A binder for this target faced a mixed chemical problem: a helical surface where acidic side chains crowd around exposed, greasy methionines, with basic side chains close by. Nonpolar groups suit the methionines and positive charges suit the acids, but any charged group pays a price for giving up water when it is buried. The target was tubulin-specific chaperone A from flowering plants, a helper protein in tubulin folding. The binder was a nanobody, a single antibody domain that makes most of its contacts through three loops, CDR1, CDR2 and CDR3.

Target sequence: MATMRNLKIKTGTCKRIIKELHSYEKEVEREAAKTADMKEKGADSYDLKQQENVLAESRMMVPDCRKRLEAALADLKGTLGELEESEQKSGPEIDDARRTIVEGRP

Starting nanobody sequence: EVQLVESGGGVVQPGGSLRLSCAASGSIFSLSNMAWYRQAPGKQRELVALIFPSGSTSSADSVKGRFTISRVNAKDTVYLQMNSLRPEDTALYYCYMRYLLDGERYVYWGQGTLVTVSS

Structure prediction before any mutation:
């Protein structure tokens, strides 16, 4: 049974994953730049390999976050739909959920 | 304060199986990447298998089809099922945890559990 409290919790979950996704996207940029700099400067082969592993892992976290976000958004949309069917169509929790759904779209 | 405690290592004959476990302490496990690395004598440490929070996995080519990484978030534990073991798999196996918190990357390593494959 859907409630405004449930909606708020699920909205928060989506917001946290969106923030996580953006953080990993920024990390990928930083680690890619660091890797390029290490190659230009002729870094030790072991150090470069370790850095390449760091970068590869960060790059894989982006689609991982998107997979988790897709599931969380589906759950949020379901809760929102139940509340709308019971004529609970407005309020700050509803507005926040709708805004979060738009923000989380690809 | 994350601590990673490995177990399950031992001596086994070629073709045998072992299951490694790594119990994590701390509140971040379900959001963390978990992995197993190994270091054979005289060699550099190498990634064996990696598992993401979504459950997606990646493995080294040398172990594909033989090793399976898995996680149970309710137990804060990651596992490595090792089948069809070969002498070349002899190494110290390390648990690895990585997560991002407030834009900062955190990496933790266990102390290692020894796997010896010999006849």
């Amino acid at each position: 049974m859907a409630t405004m409290r449930n909606l708020k919790i699920k909205t928060g979950t989506c917001k946290r994953i969106i923030k996580e996704l953006h953080s990993y996207e920024k990390e990928v940029e930083r680690e890619a730049a660091k890797t390029a700099d290490m190659k230009e400067k002729g870094a030790d082969s072991y150090d470069l390999k370790q850095q390449e592993n760091v970068l590869a892992e960060s790059r894989m976290m982006v689609p991982d976050c998107r997979k988790r976000l897709e599931a969380a958004l589906a759950d949020l949309k379901g809760t929102l739909g139940e509340l709308e069917e019971s004529e609970q169509k407005s309020g700050p929790e509803i507005d926040d959920a709708r805004r979060t759904i738009v923000e989380g779209r690809p | 304060e994350v601590q990673l405690v490995e177990s399950g290592g031992g001596v086994v004959q070629p073709g045998g199986s072992l299951r490694l476990s790594c119990a994590a302490s701390g509140s971040i496990f379900s959001l963390s990447n978990m992995a197993w690395y190994r270091q054979a004598p005289g060699k550099q440490r190498e990634l064996v298998a990696l598992i993401f929070p979504s459950g997606s996995t990646s493995s080294a080519d040398s172990v594909k089809g033989r090793f399976t990484i898995s996680r149970v978030n309710a137990k804060d534990t990651v596992y490595l099922q090792m089948n069809s073991l070969r002498p070349e798999d002899t190494a110290l196996y390390y648990c690895y945890m990585r997560y991002l918190l407030d834009g900062e990357r955190y990496v933790y390593w266990g102390q290692g559990t020894l796997v010896t494959v010999s006849s």

Residues are numbered sequentially along each chain as shown. Everything below is computed: a structure prediction model supplied both the poses and the scores that rank the variants, and nothing was measured in a laboratory.

In the starting model, binder residues N33 (CDR1), Y96 and R98 (both CDR3) gathered around target E57. From CDR2, F52 lay against target M60, M61 and D64, while S54 hydrogen-bonded to D64. R105, late in CDR3, formed salt bridges with target E27 and E31. Each variant was compared with the baseline, meaning the best design so far.

## Variant 1: F52H

The mutation F52H, in CDR2, was inferior to the baseline by the score. Phenylalanine had rested against target M60, M61 and D64, and histidine touched the same three residues. Histidine is the more polar of the two rings, which probably made it a poorer partner for the two methionines. The baseline kept F52.

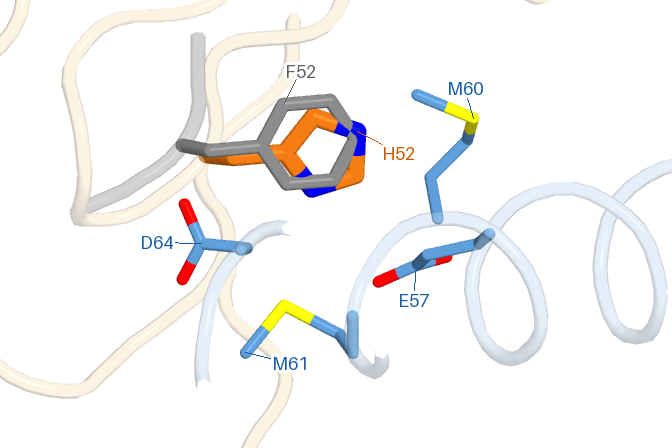
F52H beside target residues E57, M60, M61 and D64, with the old side chain in gray, the new one in orange and the target in blue. Throughout, dashed lines are the polar contacts of just the one model drawn; the discussion ignores those that don't recur across predictions.

## Variant 2: S54D + D102E

This variant paired S54D in CDR2 with D102E in CDR3, and it was predicted to bind much worse. In the baseline, S54 hydrogen-bonded to target D64 through both its backbone and its side chain, and lay against K67 and R68. D102 made only slight contact with target K19. The model could not place the variant reliably, so its new contacts cannot be read. A likely problem was the negative charge that S54D brought close to the equally negative D64, though the two mutations were not tested apart. Neither was kept.

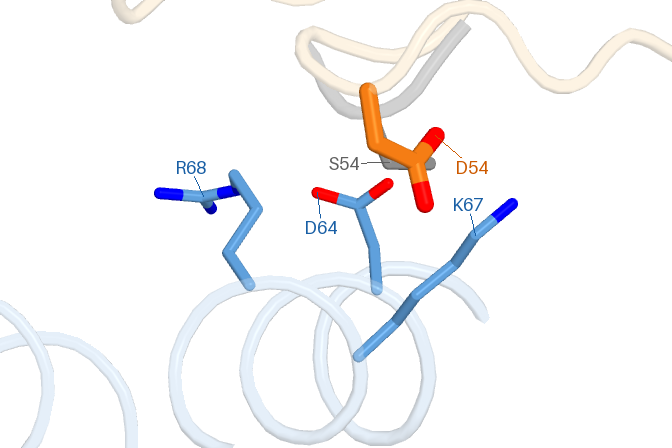
S54D laid onto the earlier design's pose, near target residues D64, K67 and R68.

## Variant 3: R98M

With R98M, in CDR3, the design came out ahead in the prediction. R98 had formed salt bridges with target E27 and E57, and its side chain had hydrogen-bonded to S58 and to the backbone of V54. M98 gave all of that up and simply nestled against E57 and M61. One plausible reason is that methionine, unlike arginine, has no charge to strip of water when it is buried. R98M was carried into the new baseline.

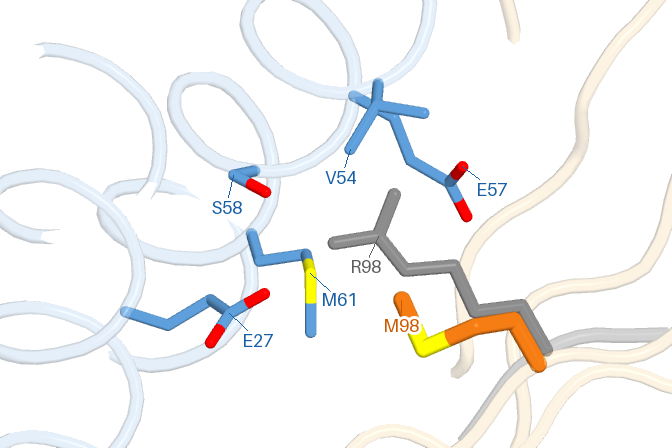
R98M with target residues E27, V54, E57, S58 and M61.

## Variant 4: F52L

The single mutation F52L, again in CDR2, weakened binding in the prediction. Leucine still met target M60, M61 and D64, so the list of contacts at this position did not change. Leucine is smaller and lacks the aromatic ring, and in this setting it may have covered the methionines less well. The baseline stayed as it was, with F52.

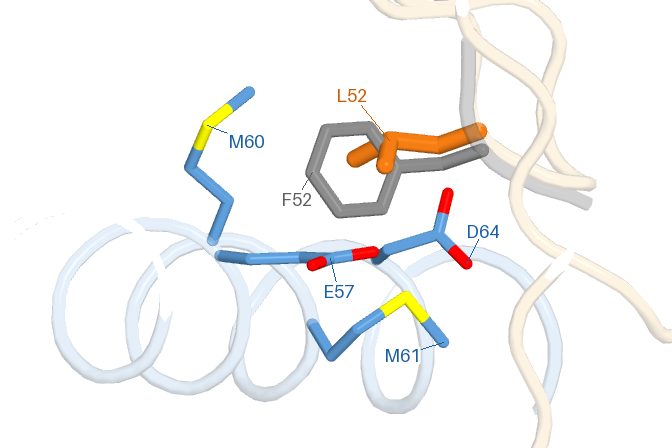
F52L facing target residues E57, M60, M61 and D64.

## Variant 5: S54T

S54T, in CDR2, left the modelled interface about as good as before. Threonine kept both hydrogen bonds to target D64, one from its backbone and one from its side chain, along with the contacts to K67 and R68. It differs from serine by one extra methyl group, which here also touched D64. So small a change in size, with the polar group retained, fits a neutral result. The baseline kept S54.

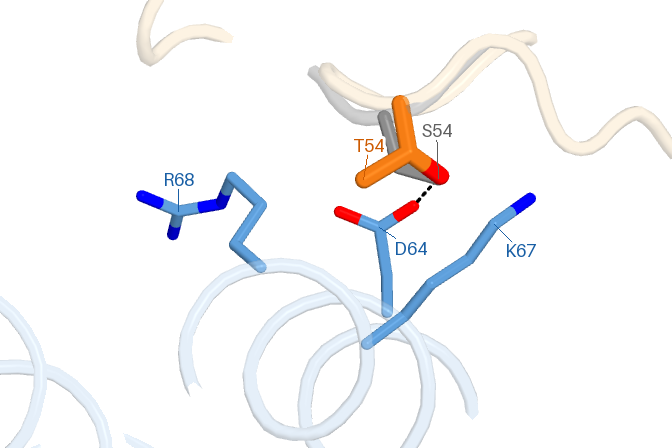
S54T near target residues D64, K67 and R68.

## Variant 6: N33L + F52L + S54T

Three mutations were combined here, N33L in CDR1 with F52L and S54T in CDR2, and together they were predicted to strengthen binding. N33 had hydrogen-bonded to target E57; L33 exchanged that bond for nonpolar contact with E57 and M61. L52 rested on M60 and D64, and T54 again held D64 with two hydrogen bonds.

F52L alone had fallen behind and S54T alone had been neutral, so the gain probably relied on N33L or on the way the three worked together. N33L was never tried alone, which leaves the question open. All three entered the new baseline.

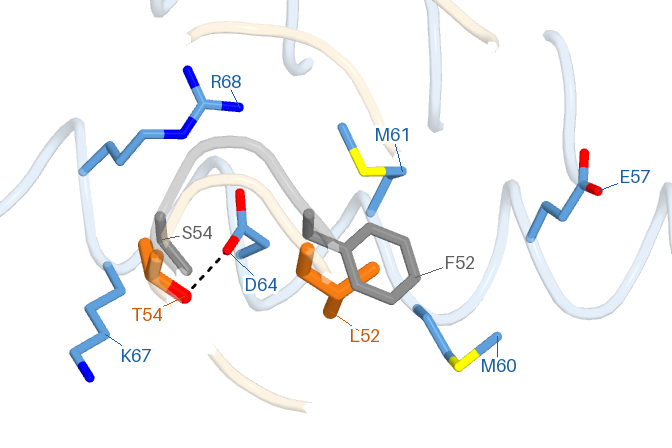
S54T and F52L with target residues E57, M60, M61, D64, K67 and R68.

## Variant 7: L31N + L33I + R105L

L31N and L33I in CDR1 were joined by R105L in CDR3, and the modelled interface deteriorated sharply. The clearest change was at position 105. R105 had made salt bridges with target E27 and E57 and lain against V54, whereas L105 kept only a nonpolar contact with E27. N31 and I33 touched the same target residues as the leucines they replaced. Loss of the positive charge between two acids is a likely contributor, but the variant cannot divide the blame among its mutations. The baseline was unchanged.

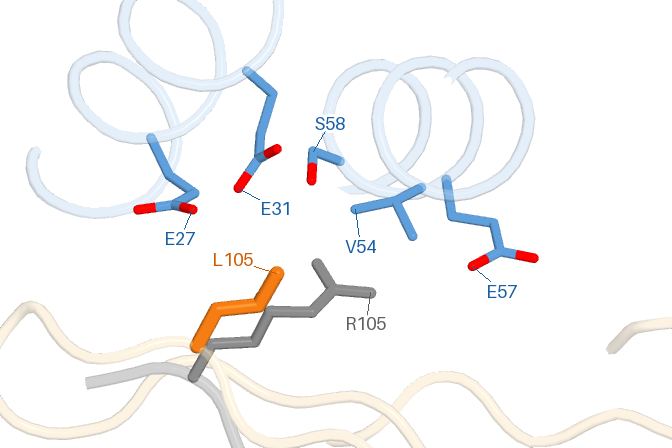
R105L among target residues E27, E31, V54, E57 and S58.

## Variant 8: L33F

L33F, in CDR1, scored level with the baseline. Leucine had touched target E57 and M61; phenylalanine touched both and reached M60 as well. Both side chains are nonpolar and suit methionine, which may be why the exchange mattered so little. L33 stayed in the baseline.

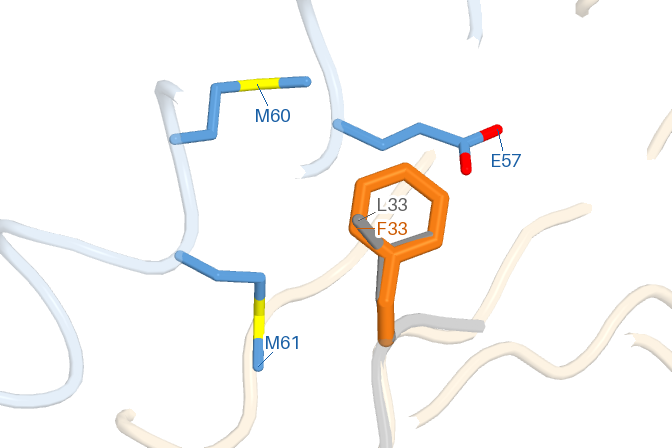
L33F against target residues E57, M60 and M61.

## Variant 9: T54D + R105I

By the score, the pair T54D in CDR2 and R105I in CDR3 was far inferior to the baseline. D54 kept its backbone hydrogen bond to target D64 but lost the one from its side chain, and its negative charge now sat close to D64's. A new salt bridge to K67 evidently did not compensate. At position 105, isoleucine gave up the salt bridges to E27 and E57. Both changes put the wrong kind of side chain near acids, a reasonable explanation for the drop, though the share of each is unknown. Neither was carried forward.

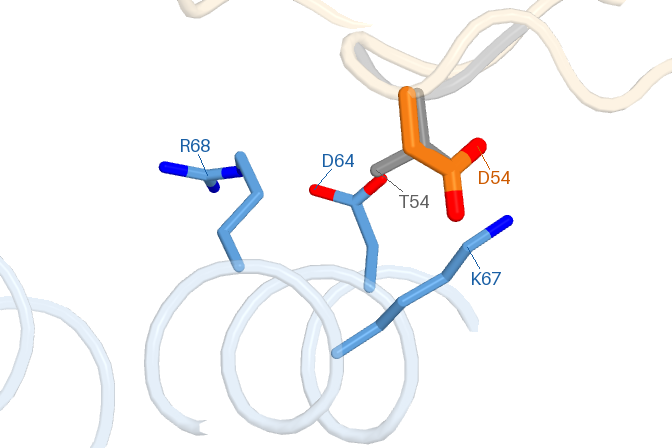
T54D close to target residues D64, K67 and R68.

## Variant 10: P53A + Y96S

P53A in CDR2 and Y96S in CDR3 were made together, and the result was predicted to bind worse. P53 had been in firm contact with target M61, D64 and R68, which A53 only grazed. Y96 had both hydrogen-bonded to E57 and lain against it, while S96 had no lasting contact with the target. Two smaller side chains probably left less surface covered, but which loss mattered more cannot be told. The baseline kept P53 and Y96.

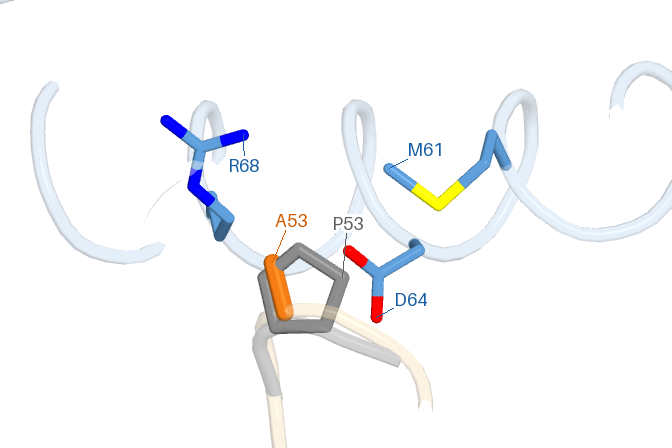
P53A near target residues M61, D64 and R68.

## Variant 11: L31V + S56G

This variant carried L31V in CDR1 and S56G in CDR2, and by the score it was superior to the baseline. The contacts do not say why. Residue 31 only skimmed target E20, M61 and R68 both before and after, and residue 56 had no steady contact in either model. Nor can the gain be assigned to one mutation. Both were carried into the new baseline.

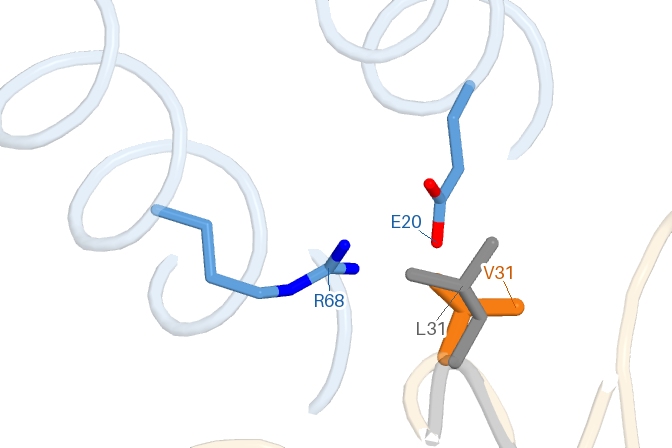
L31V with target residues E20 and R68.

## Variant 12: G103T

Changing G103 to threonine, in CDR3, made no real difference to predicted binding. G103 had barely met target S23; T103 lay against it and also formed a backbone hydrogen bond to R30. These additions did not register as a gain, a reminder that more modelled contacts need not mean a better score. G103 was retained.

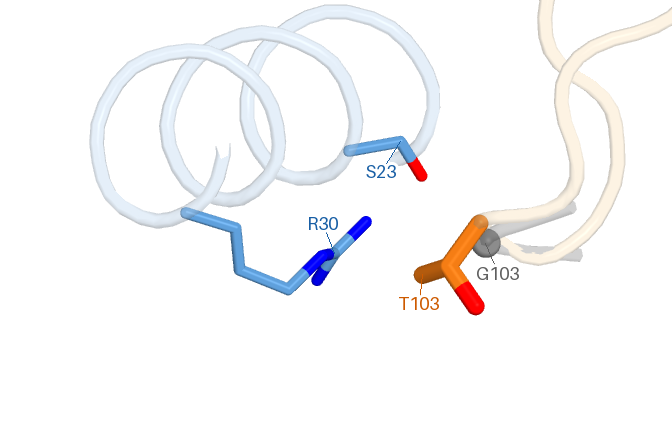
G103T beside target residues S23 and R30.

## Variant 13: L33R + T54Y + Y99D

L33R in CDR1, T54Y in CDR2 and Y99D in CDR3 came as a trio, and the design fell far behind in the prediction. R33 gained salt bridges with target E27 and E57 while still touching E57 and M61. Y54, however, lost both hydrogen bonds to D64 and made one to R68 instead, and D99 lost the slight contact Y99 had with Y24. Tyrosine is much bulkier than threonine and may have fitted poorly beside D64, but the three effects cannot be separated. The baseline did not change.

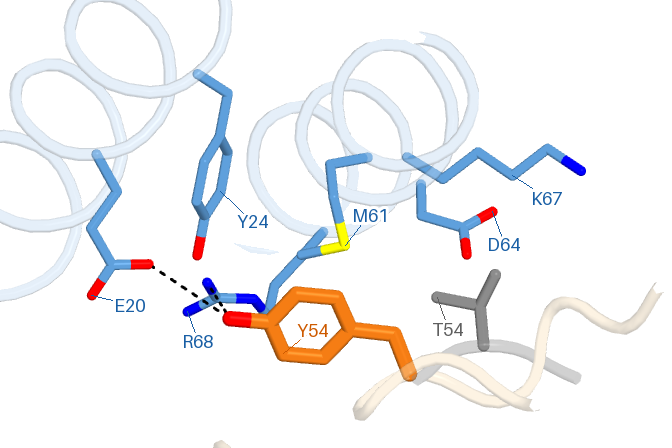
T54Y with target residues E20, Y24, M61, D64, K67 and R68.

## Variant 14: S58D + L100N + R105K

S58D in CDR2 was combined with L100N and R105K in CDR3, and the prediction put the variant roughly level with the baseline. N100 lost L100's contact with target E27 but hydrogen-bonded to S23, and it kept the backbone hydrogen bond to Y24. K105 formed a salt bridge with E27 where R105 had paired with E57. D58 lost a faint contact with M60. Keeping a positive charge at position 105 may have helped the variant hold level. None of the three was adopted.

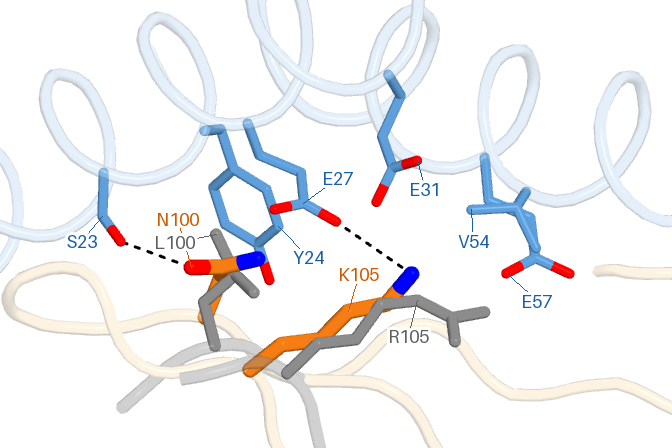
L100N and R105K with target residues S23, Y24, E27, E31, V54 and E57.

## Variant 15: T54D + S58M + L100V

With T54D and S58M in CDR2 and L100V in CDR3, the variant was predicted to bind less well than the baseline. D54 again lost the side-chain hydrogen bond to target D64 and set a like charge near it, this time without a salt bridge to K67. M58 gained contact with M60, and V100, smaller than leucine, no longer reached E27. Repulsion between the two aspartates is the likeliest cause, but the mutations were not separated. The baseline stood.

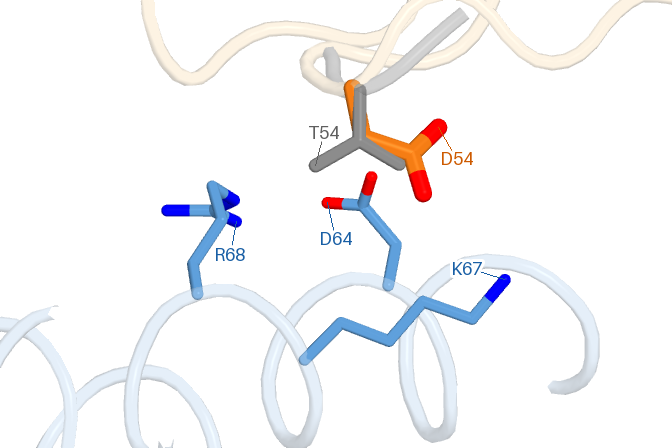
T54D near target residues D64, K67 and R68.

## Variant 16: L52F + L100I

L52F in CDR2 and L100I in CDR3 were introduced together, and the modelled interface came out much worse. F52 touched target M60, M61 and D64, one residue more than L52, and I100 kept every contact of L100. Nearby, L50 lost its hold on M60. These contacts do not explain so large a drop, and neither mutation was tested alone. The baseline kept both leucines.

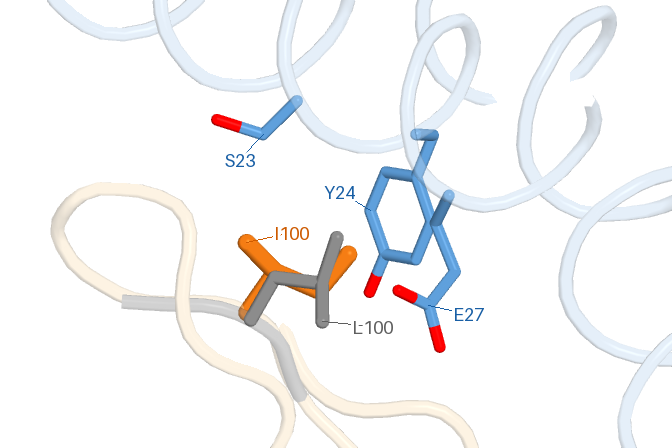
L100I with target residues S23, Y24 and E27.

## The final design

The best design was therefore the baseline set by variant 11. It carried L31V, N33L, F52L, S54T, S56G and R98M, and it was predicted to bind far better than the starting nanobody, with a confidently modelled interface.

Final nanobody sequence: EVQLVESGGGVVQPGGSLRLSCAASGSIFSVSLMAWYRQAPGKQRELVALILPTGGTSSADSVKGRFTISRVNAKDTVYLQMNSLRPEDTALYYCYMMYLLDGERYVYWGQGTLVTVSS

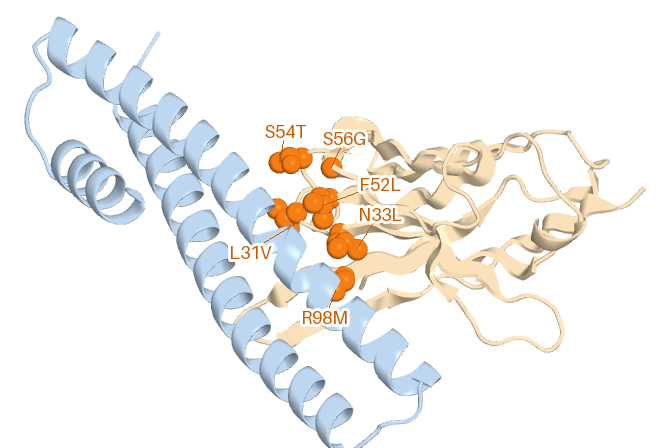
The whole final complex, with the target in pale blue, the binder in pale orange and the side chains that differ from the start shown as orange spheres.

## What this target wants from a binder

The predictions favored nonpolar side chains opposite the target's methionines and E57. At binder position 98, methionine beat arginine in a direct test. At position 33, leucine and phenylalanine were equivalent; arginine and isoleucine appeared only in losing combinations. Position 52 depended on its surroundings: leucine lost to phenylalanine in one baseline, yet belonged to the winning combination that added L33.

Facing D64, position 54 favored a small side chain that could hydrogen-bond, with serine and threonine about equal. Aspartate there is best avoided: all three variants that carried it lost, though always alongside other mutations. Tyrosine also appeared only in a losing combination.

Near E27 and E57, position 105 appeared to need a positive charge. Both variants that replaced it with a nonpolar residue lost badly, again in company, while lysine was tolerated. P53 and Y96 seemed worth keeping, although they were only tested together. At position 100, leucine was never beaten, but asparagine was tolerated within a trio.

Two broader lessons follow. Extra contacts, even salt bridges, did not guarantee a better prediction, and the gain from L31V with S56G remained unexplained by contacts. Testing those mutations, and N33L, one at a time would show where the predicted improvement came from.